User: The target is a thioredoxin domain-containing protein from Cytophagales, possibly just one domain of it, and the binder is a nanobody.
Target: MQNRVLYFTSPGCSVCKVLKPKVKSLVEARYPNLEWREINIAEEREIAAQYSVFTVPVLIIELEGKEYVRLIRAFSLDEVQEKTDRIYSLLFEN
Starting binder: QVQLQESGGGLVQAGESLRLSCAASGGTFRILDMGWFRQAPGKEREFVASIDVEDGRTYAMDFVKGRFTISRDNSKNTLYLQMNSLKPEDTAVYYCAAIARDLYSRYGSGYMYWGQGTQVTVSS

Predicted structure:
């Protein structure tokens, strides 16, 4: 029953390092009802396997325990915002 | 749409080897990653190994380290899993997976595609 943004990363991912602060800032400013959760797939391999994540970066949005958004590898802040706005408004702006 | 076809599974004795293949085909896409997962009876699907198509880096889980080798033939768009020193606990359906993006999409994100699976059975 959690509302979360899951950000999957690894130590060797340069794109992940550049993208993380931008996405985290966007989520914290625009989507305050979503908990930010960072998952290092090299260390938390069981969690990565549960979500079928084997590459990085990956961003998943769960609302009330259900996955609604999955963005893999080469996604942009515009994509994050566009897809998250749509789902967030349905739950939190009713 | 990407289609993935596994082959090379079968029944073998403990200590023997198998080589799995996964051929990727389909329309206008760019493959970013490929990997192998497995699912044993009554268990959840688990990650085995993967390869980044662009830079060739590989990952493998500790439970197969030193026994399984993932590789790819770029000219044939084919992923391989060489499985040596097989154990009964390696018995599972092995699935090929790929992360690929549609070359015509305005979005950058990839999508995950799965093969049908190939059965590997290791007798004691």
């Amino acid at each position: 029953m959690q509302n979360r943004v899951l950000y999957f990363t690894s130590p060797g991912c340069s794109v992940c390092k550049v993208l993380k602060p931008k996405v985290k800032s966007l989520v914290e400013a625009r989507y305050p009802n979503l908990e930010w959760r960072e998952i290092n797939i090299a260390e938390e391999r069981e969690i990565a396997a549960q979500y079928s994540v084997f590459t990085v970066p990956v961003l998943i949005i769960e609302l009330e325990g259900k996955e609604y958004v999955r963005l893999i590898r080469a996604f942009s802040l515009d994509e994050v915002q566009e897809k998250t706005d749509r789902i967030y408004s349905l739950l939190f702006e009713n | 749409q990407v289609q993935l076809q596994e082959s090379g599974g079968g029944l073998v004795q403990a200590g023997e080897s198998l080589r799995l293949s996964c051929a990727a085909s389909g329309g206008t896409f760019r493959i970013l990653d490929m990997g192998w997962f497995r699912q044993a009876p009554g268990k959840e699907r688990e990650f085995v190994a993967s390869i980044d198509v662009e830079d060739g880096r590989t990952y493998a889980m500790d439970f197969v380290k030193g026994r399984f080798t993932i590789s790819r033939d770029n000219s044939k768009n084919t992923l391989y899993l060489q499985m040596n020193s097989l154990k009964p606990e390696d018995t599972a359906v092995y699935y090929c997976a790929a992360i690929a993006r549609d070359l015509y999409s305005r979005y950058g994100s990839g999508y995950m595609y799965w093969g049908q699976g190939t059965q590997v059975t290791v007798s004691s």
Where do they meet?

Model: At a target surface spanning the loop residues Phe54, Thr55, Arg73 and Ala74, the strand residues Leu71 and Ile72, and neighbouring helices. Numbering is sequential along each chain. Every structure and binding effect here is a computed prediction, not a measurement. Each candidate is compared with the template, the best design so far.

User: Does asparagine in place of the binder's Arg106 weaken or strengthen the association?

Model: The prediction is that it weakens it. In CDR3, Arg106 forms a salt bridge with target Glu82, while neutral asparagine makes no steady contact. Neighbouring Tyr107 also loses target Glu79 and Glu82, which a new backbone hydrogen bond from Gly108 apparently cannot offset.

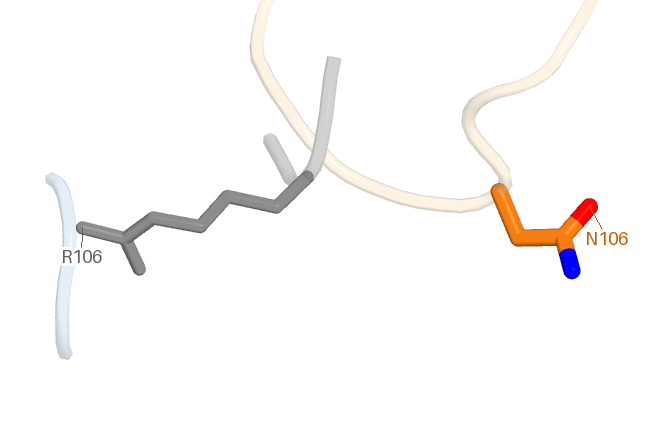
Asparagine (orange) replaces Arg106 (gray, overlaid on the new pose), with no target residue (blue elsewhere) close enough to draw. These views use one predicted model apiece and draw its polar contacts as dashes; the text goes by what most predictions agree on, which may be fewer bonds.

User: Do aspartate in place of the binder's Glu54, valine in place of Ile99 and proline in place of Gly108 make it stickier?

Model: No, it is predicted to be less sticky. Position 54 in CDR2 makes no steady contact either way, and valine keeps isoleucine's packing on target Phe54 and Ile72. Proline rests on target Ala74 but lacks the backbone NH that glycine can offer target Glu79.

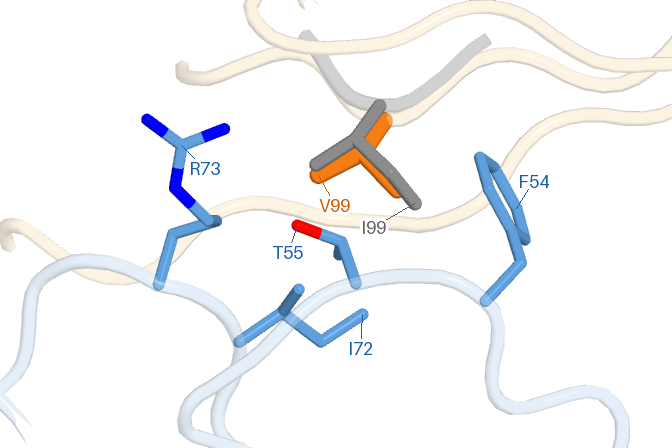
Valine replaces Ile99 near target Phe54 and Ile72.

User: Tell me whether phenylalanine in place of Tyr59 leaves binding better or worse.

Model: Neither; predicted binding looks about equal, so the template stays. This CDR2 tyrosine grazes target Arg45, and phenylalanine packs against it. The hydroxyl seems dispensable.

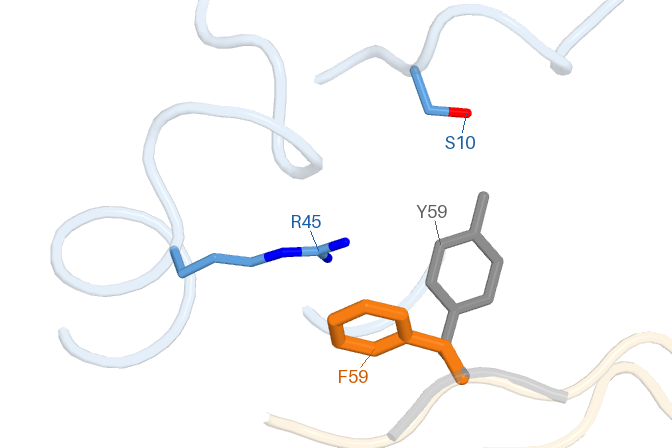
Phenylalanine replaces Tyr59 near target Ser10 and Arg45.

User: Do threonine in place of Tyr59, lysine in place of Tyr107 and leucine in place of Ser109 push affinity up or down?

Model: Far down, by prediction, with no reliable pose. In the template, Tyr107 lies against target Glu79 and Glu82, while Ser109 hydrogen-bonds with target Ile72, Ala74 and Glu79. Leucine may crowd that close approach, but no change is isolated.

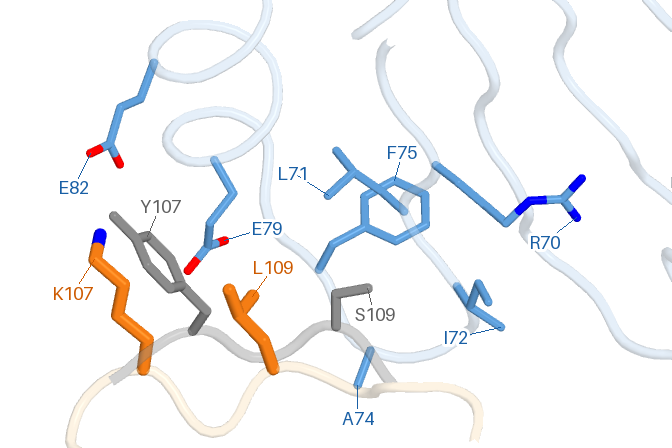
Leucine replaces Ser109 and lysine replaces Tyr107, near target Ile72, Glu79 and Glu82.

User: Summarise the consequence of proline in place of Gly108 alone.

Model: Greatly reduced predicted binding. Proline packs on target Ala74 and Phe75 but gives up the backbone hydrogen bond to target Glu79. In this template, that trade appears costly.

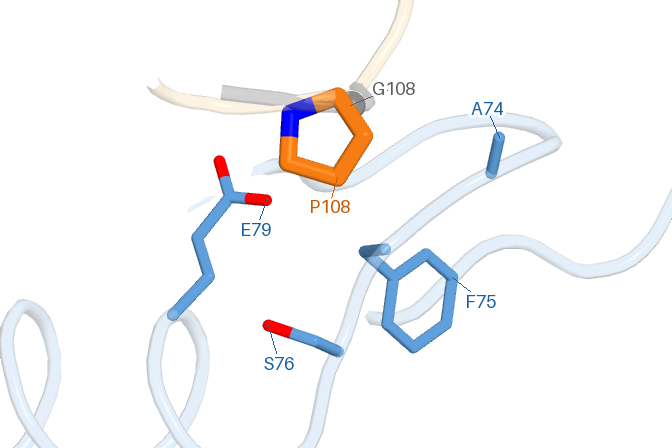
Proline replaces Gly108 near target Ala74, Phe75 and Glu79.

User: Do tryptophan in place of Gly108, histidine in place of Ser109 and alanine in place of Gly110 weaken or strengthen the association?

Model: They are predicted to weaken it sharply, leaving the pose uncertain. The original residues bring the CDR3 backbone close enough to hydrogen-bond with target Ile72, Ala74 and Glu79. Added bulk plausibly prevents this.

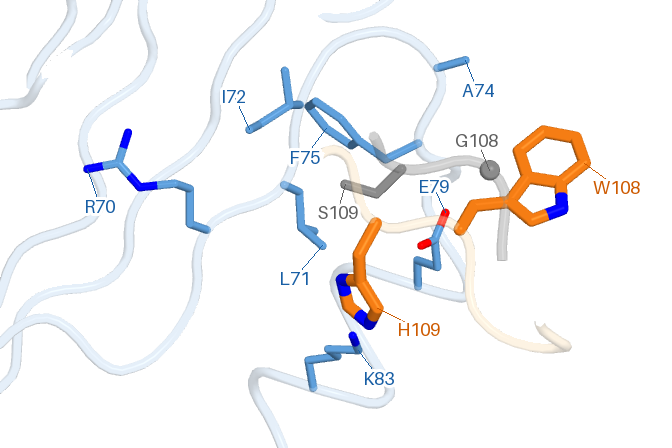
Histidine replaces Ser109 and tryptophan replaces Gly108, overlaid on the earlier pose near target Ile72, Ala74 and Glu79.

User: Do methionine in place of Gly35, isoleucine in place of Asp52 and histidine in place of Arg106 make the binder stickier?

Model: No, far less sticky in the prediction, with no dependable pose. The changes remove Asp52's salt bridge to target Arg73 and Arg106's to target Glu82. Methionine may also fill space that CDR1's Gly35 leaves for target Phe54.

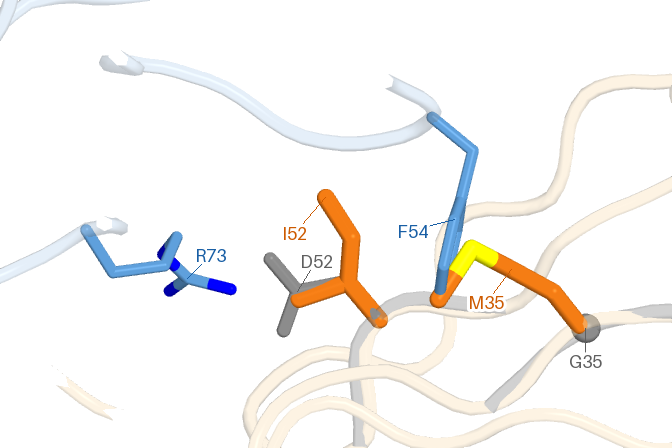
Isoleucine replaces Asp52 and methionine replaces Gly35, overlaid on the earlier pose near target Phe54 and Arg73.

User: Tell me whether valine in place of Ile99, proline in place of Gly108 and leucine in place of Met112 leave binding better or worse.

Model: Better, as predicted, and this becomes the template. Valine keeps target Phe54 and Ile72, and proline rests on target Ala74. Methionine's packing on target Ser52 and Phe54 gives way to light leucine contacts extending to Arg70 and Ile72. The binder's Phe37 gains target Ala49, while Ser109 loses its bond to target Glu79. Proline's effect evidently depends on its company. Leucine distinguishes this from the earlier valine and proline candidate, but that one also shortened the binder's Glu54, so credit remains uncertain.

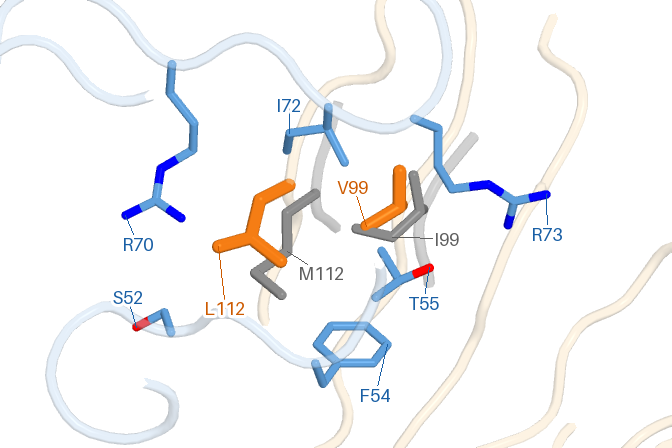
Valine replaces Ile99 and leucine replaces Met112, near target Ser52, Phe54 and Ile72.

User: Do tryptophan in place of Leu32, glutamate in place of Asp33 and isoleucine in place of Ser50 push affinity up or down?

Model: Predicted affinity goes far down. In CDR1, tryptophan keeps target Arg73 and adds Ala74, while glutamate retains the bonds to target Thr55 and Arg73. Isoleucine still meets target Phe54, but positions 33 and 97 lose that ring, and framework contacts with target Ala49 and Arg45 disappear. The larger side chains may prop the surfaces apart.

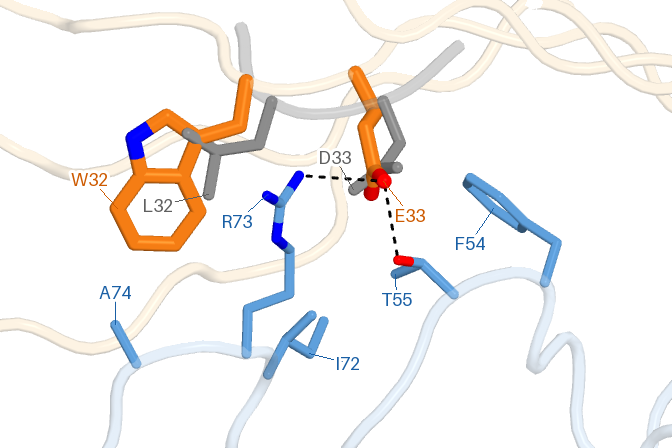
Glutamate replaces Asp33 and tryptophan replaces Leu32, near target Thr55 and Arg73.

User: Summarise the consequence of valine in place of Tyr107.

Model: Reduced predicted binding. Tyrosine lies against target Glu79, Glu82 and Lys83 and hydrogen-bonds to Glu82; valine only brushes Glu79. Pro108 picks up that glutamate, but Arg106 loses its salt bridge. Tyrosine's reach and hydroxyl seem to suit this charged surface.

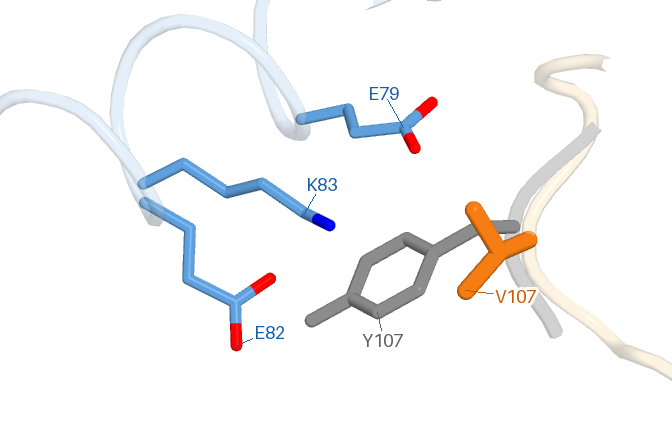
Valine replaces Tyr107 near target Glu79, Glu82 and Lys83.

User: Do aspartate in place of the binder's Glu54, arginine in place of Pro108 and glutamate in place of Leu112 weaken or strengthen the association?

Model: They weaken it greatly in the prediction, and the pose shifts. The binder's Glu54 bridges to target Arg73 in this template, and the shorter aspartate does not. Arginine keeps target Ala74. The new glutamate pairs with target Arg70, but places a charge against hydrophobic Ile72, possibly at a cost.

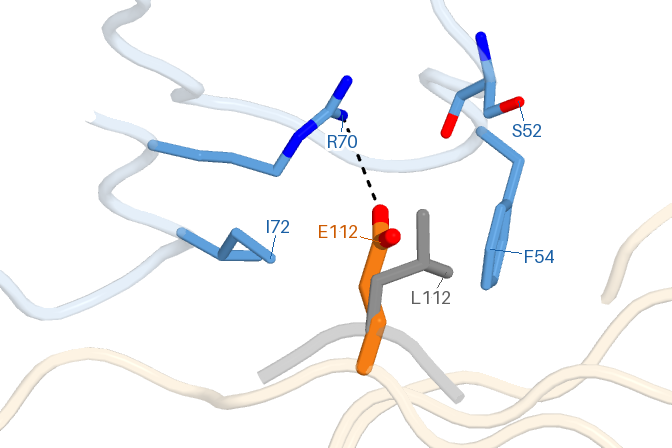
Glutamate replaces Leu112 near target Phe54, Arg70 and Ile72.

User: Does asparagine in place of Thr28 make the binder stickier?

Model: Yes, it is predicted to be stickier and becomes the template. Neither residue at this CDR1 position steadily touches the target, so the contacts do not explain the gain.

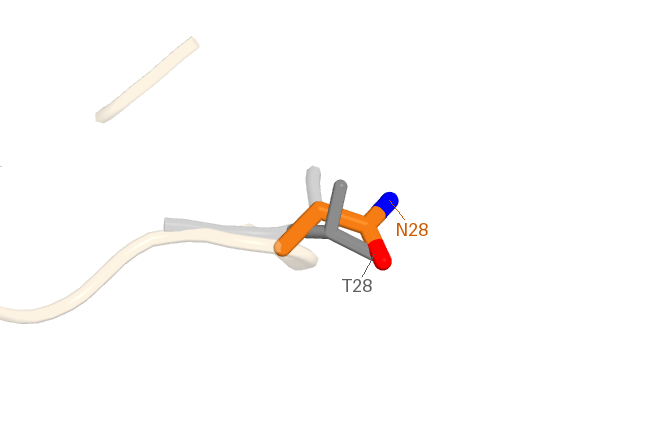
Asparagine replaces Thr28, with no target residue close enough to draw.

User: Tell me whether asparagine in place of both Asp52 and Asp55, with glycine in place of Ser109, leaves binding better or worse.

Model: Better, by prediction, and all three changes carry forward. Position 52 trades its salt bridge with target Arg73 for a slight touch, while position 55 stays out of steady contact. Glycine loses serine's contacts with target Leu71 and Ile72 but keeps the backbone bond to Ala74, and the binder's Tyr59 settles against target Arg45. The lost contacts appear dispensable here, though the source of the gain is unclear.

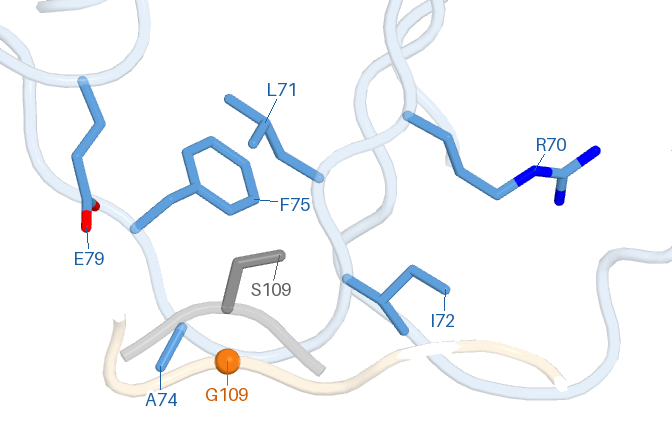
Glycine replaces Ser109 near target Leu71, Ile72 and Ala74.

User: Does threonine in place of Ser50 push affinity up or down?

Model: Steeply down in the prediction, with no trustworthy pose. This CDR2 serine packs against target Phe54, and threonine adds only a methyl group. There seems to be no spare room, which also fits the earlier isoleucine candidate.

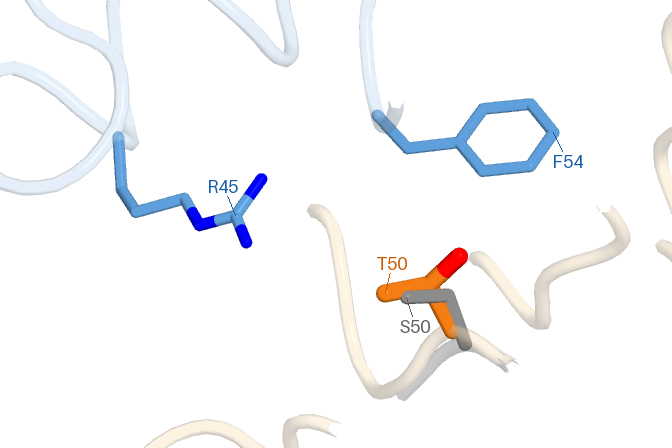
Threonine replaces Ser50, overlaid on the earlier pose near target Arg45 and Phe54.

User: Summarise the consequence of glycine in place of Leu32, lysine in place of Gly109 and histidine in place of Gly110.

Model: Much reduced predicted binding, without a settled pose. Leucine's packing on target Arg73 is removed, and the glycines that bond to the backbone of target Ala74 and Ile72 give way to large residues. Either could be responsible.

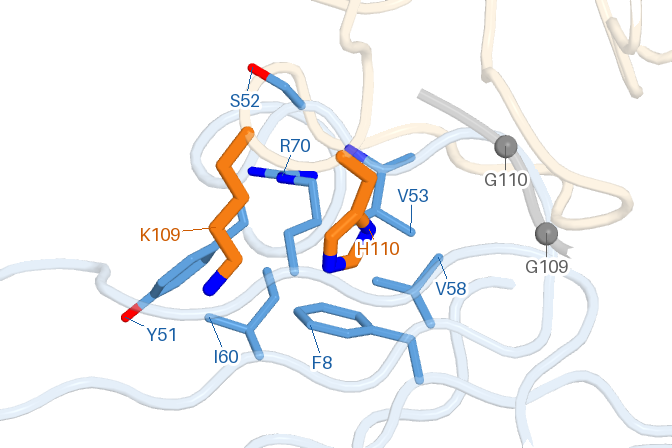
Lysine replaces Gly109 and histidine replaces Gly110, overlaid on the earlier pose near target Ser52, Val53 and Arg70.

User: Do tyrosine in place of both Asp33 and Asn52, and histidine in place of Tyr111, weaken or strengthen the association?

Model: Severe weakening is predicted, and no clear pose emerges. Asn52 and Tyr111 only skim the target, whereas Asp33 packs on target Phe54, hydrogen-bonds to Thr55 and pairs with Arg73. Swapping that compact acid for a neutral ring is a likely, though unisolated, cause.

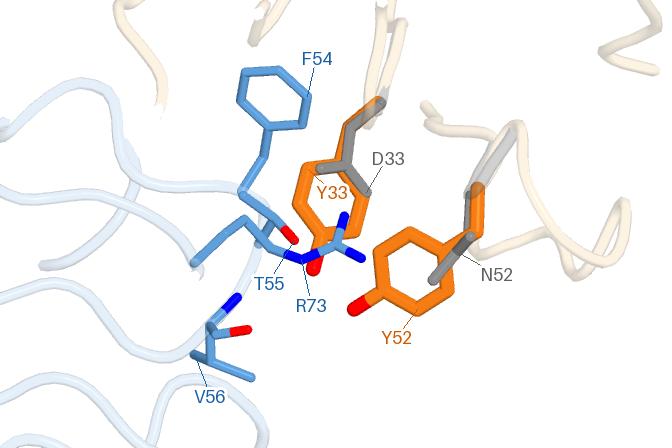
Tyrosines replace Asp33 and Asn52, overlaid on the earlier pose near target Phe54, Thr55 and Arg73.

User: Do asparagine in place of Gly35, tyrosine in place of Ser50 and glutamate in place of Tyr107 make the binder stickier?

Model: No, far less sticky as modelled, and the pose is different. Positions 35 and 50 leave target Phe54 for Lys22 and Leu77. Tyr107's contacts with target Leu71, Ile72 and Glu79 give way to glutamate grazing Gly12 and Ser14. Crowding at target Phe54 and repulsion from Glu79 may both contribute.

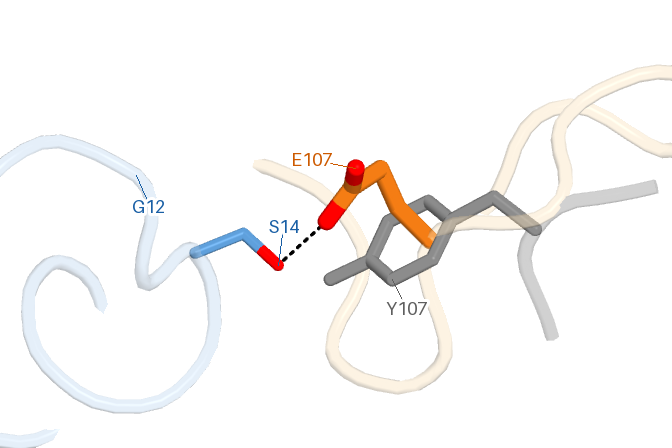
Glutamate replaces Tyr107 near target Gly12 and Ser14, with the old binder overlaid on the new pose.

User: Which design comes out best, and what does this target want?

Model: The current template, with Asn28, Asn52, Asn55, Val99, Pro108, Gly109 and Leu112. It is predicted to bind far better than the start, with a confidently modelled interface.
Final binder: QVQLQESGGGLVQAGESLRLSCAASGGNFRILDMGWFRQAPGKEREFVASINVENGRTYAMDFVKGRFTISRDNSKNTLYLQMNSLKPEDTAVYYCAAVARDLYSRYPGGYLYWGQGTQVTVSS

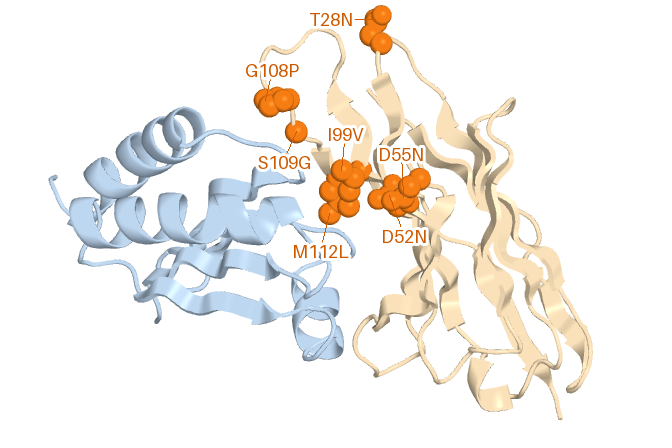
The final complex shows the target in pale blue, the binder in pale orange and the changed side chains as orange spheres.

The predictions favor enclosing target Phe54 with the binder's Phe37, Phe47, Ala97 and Val99, while keeping Gly35 and Ser50 small. Beside target Arg73, they favor Leu32 for packing and the acids Asp33 and Glu54 for salt bridges; binder position 52 can be neutral. Target Arg45 takes packing from the binder's Phe47, Met61 and an aromatic ring at 59.

In CDR3, they favor tyrosine at 107, against target Leu71 and Glu79, and glycines at 109 and 110, bonding to the backbone of target Ala74 and Ile72. Proline at 108 is favored only in combination, here with Val99 and Leu112. The things to avoid are added bulk at binder positions 35, 50, 109 and 110, and loss of the acid at 33 or the ring at 107, though only the changes at 50 and 107 among these have single-change evidence.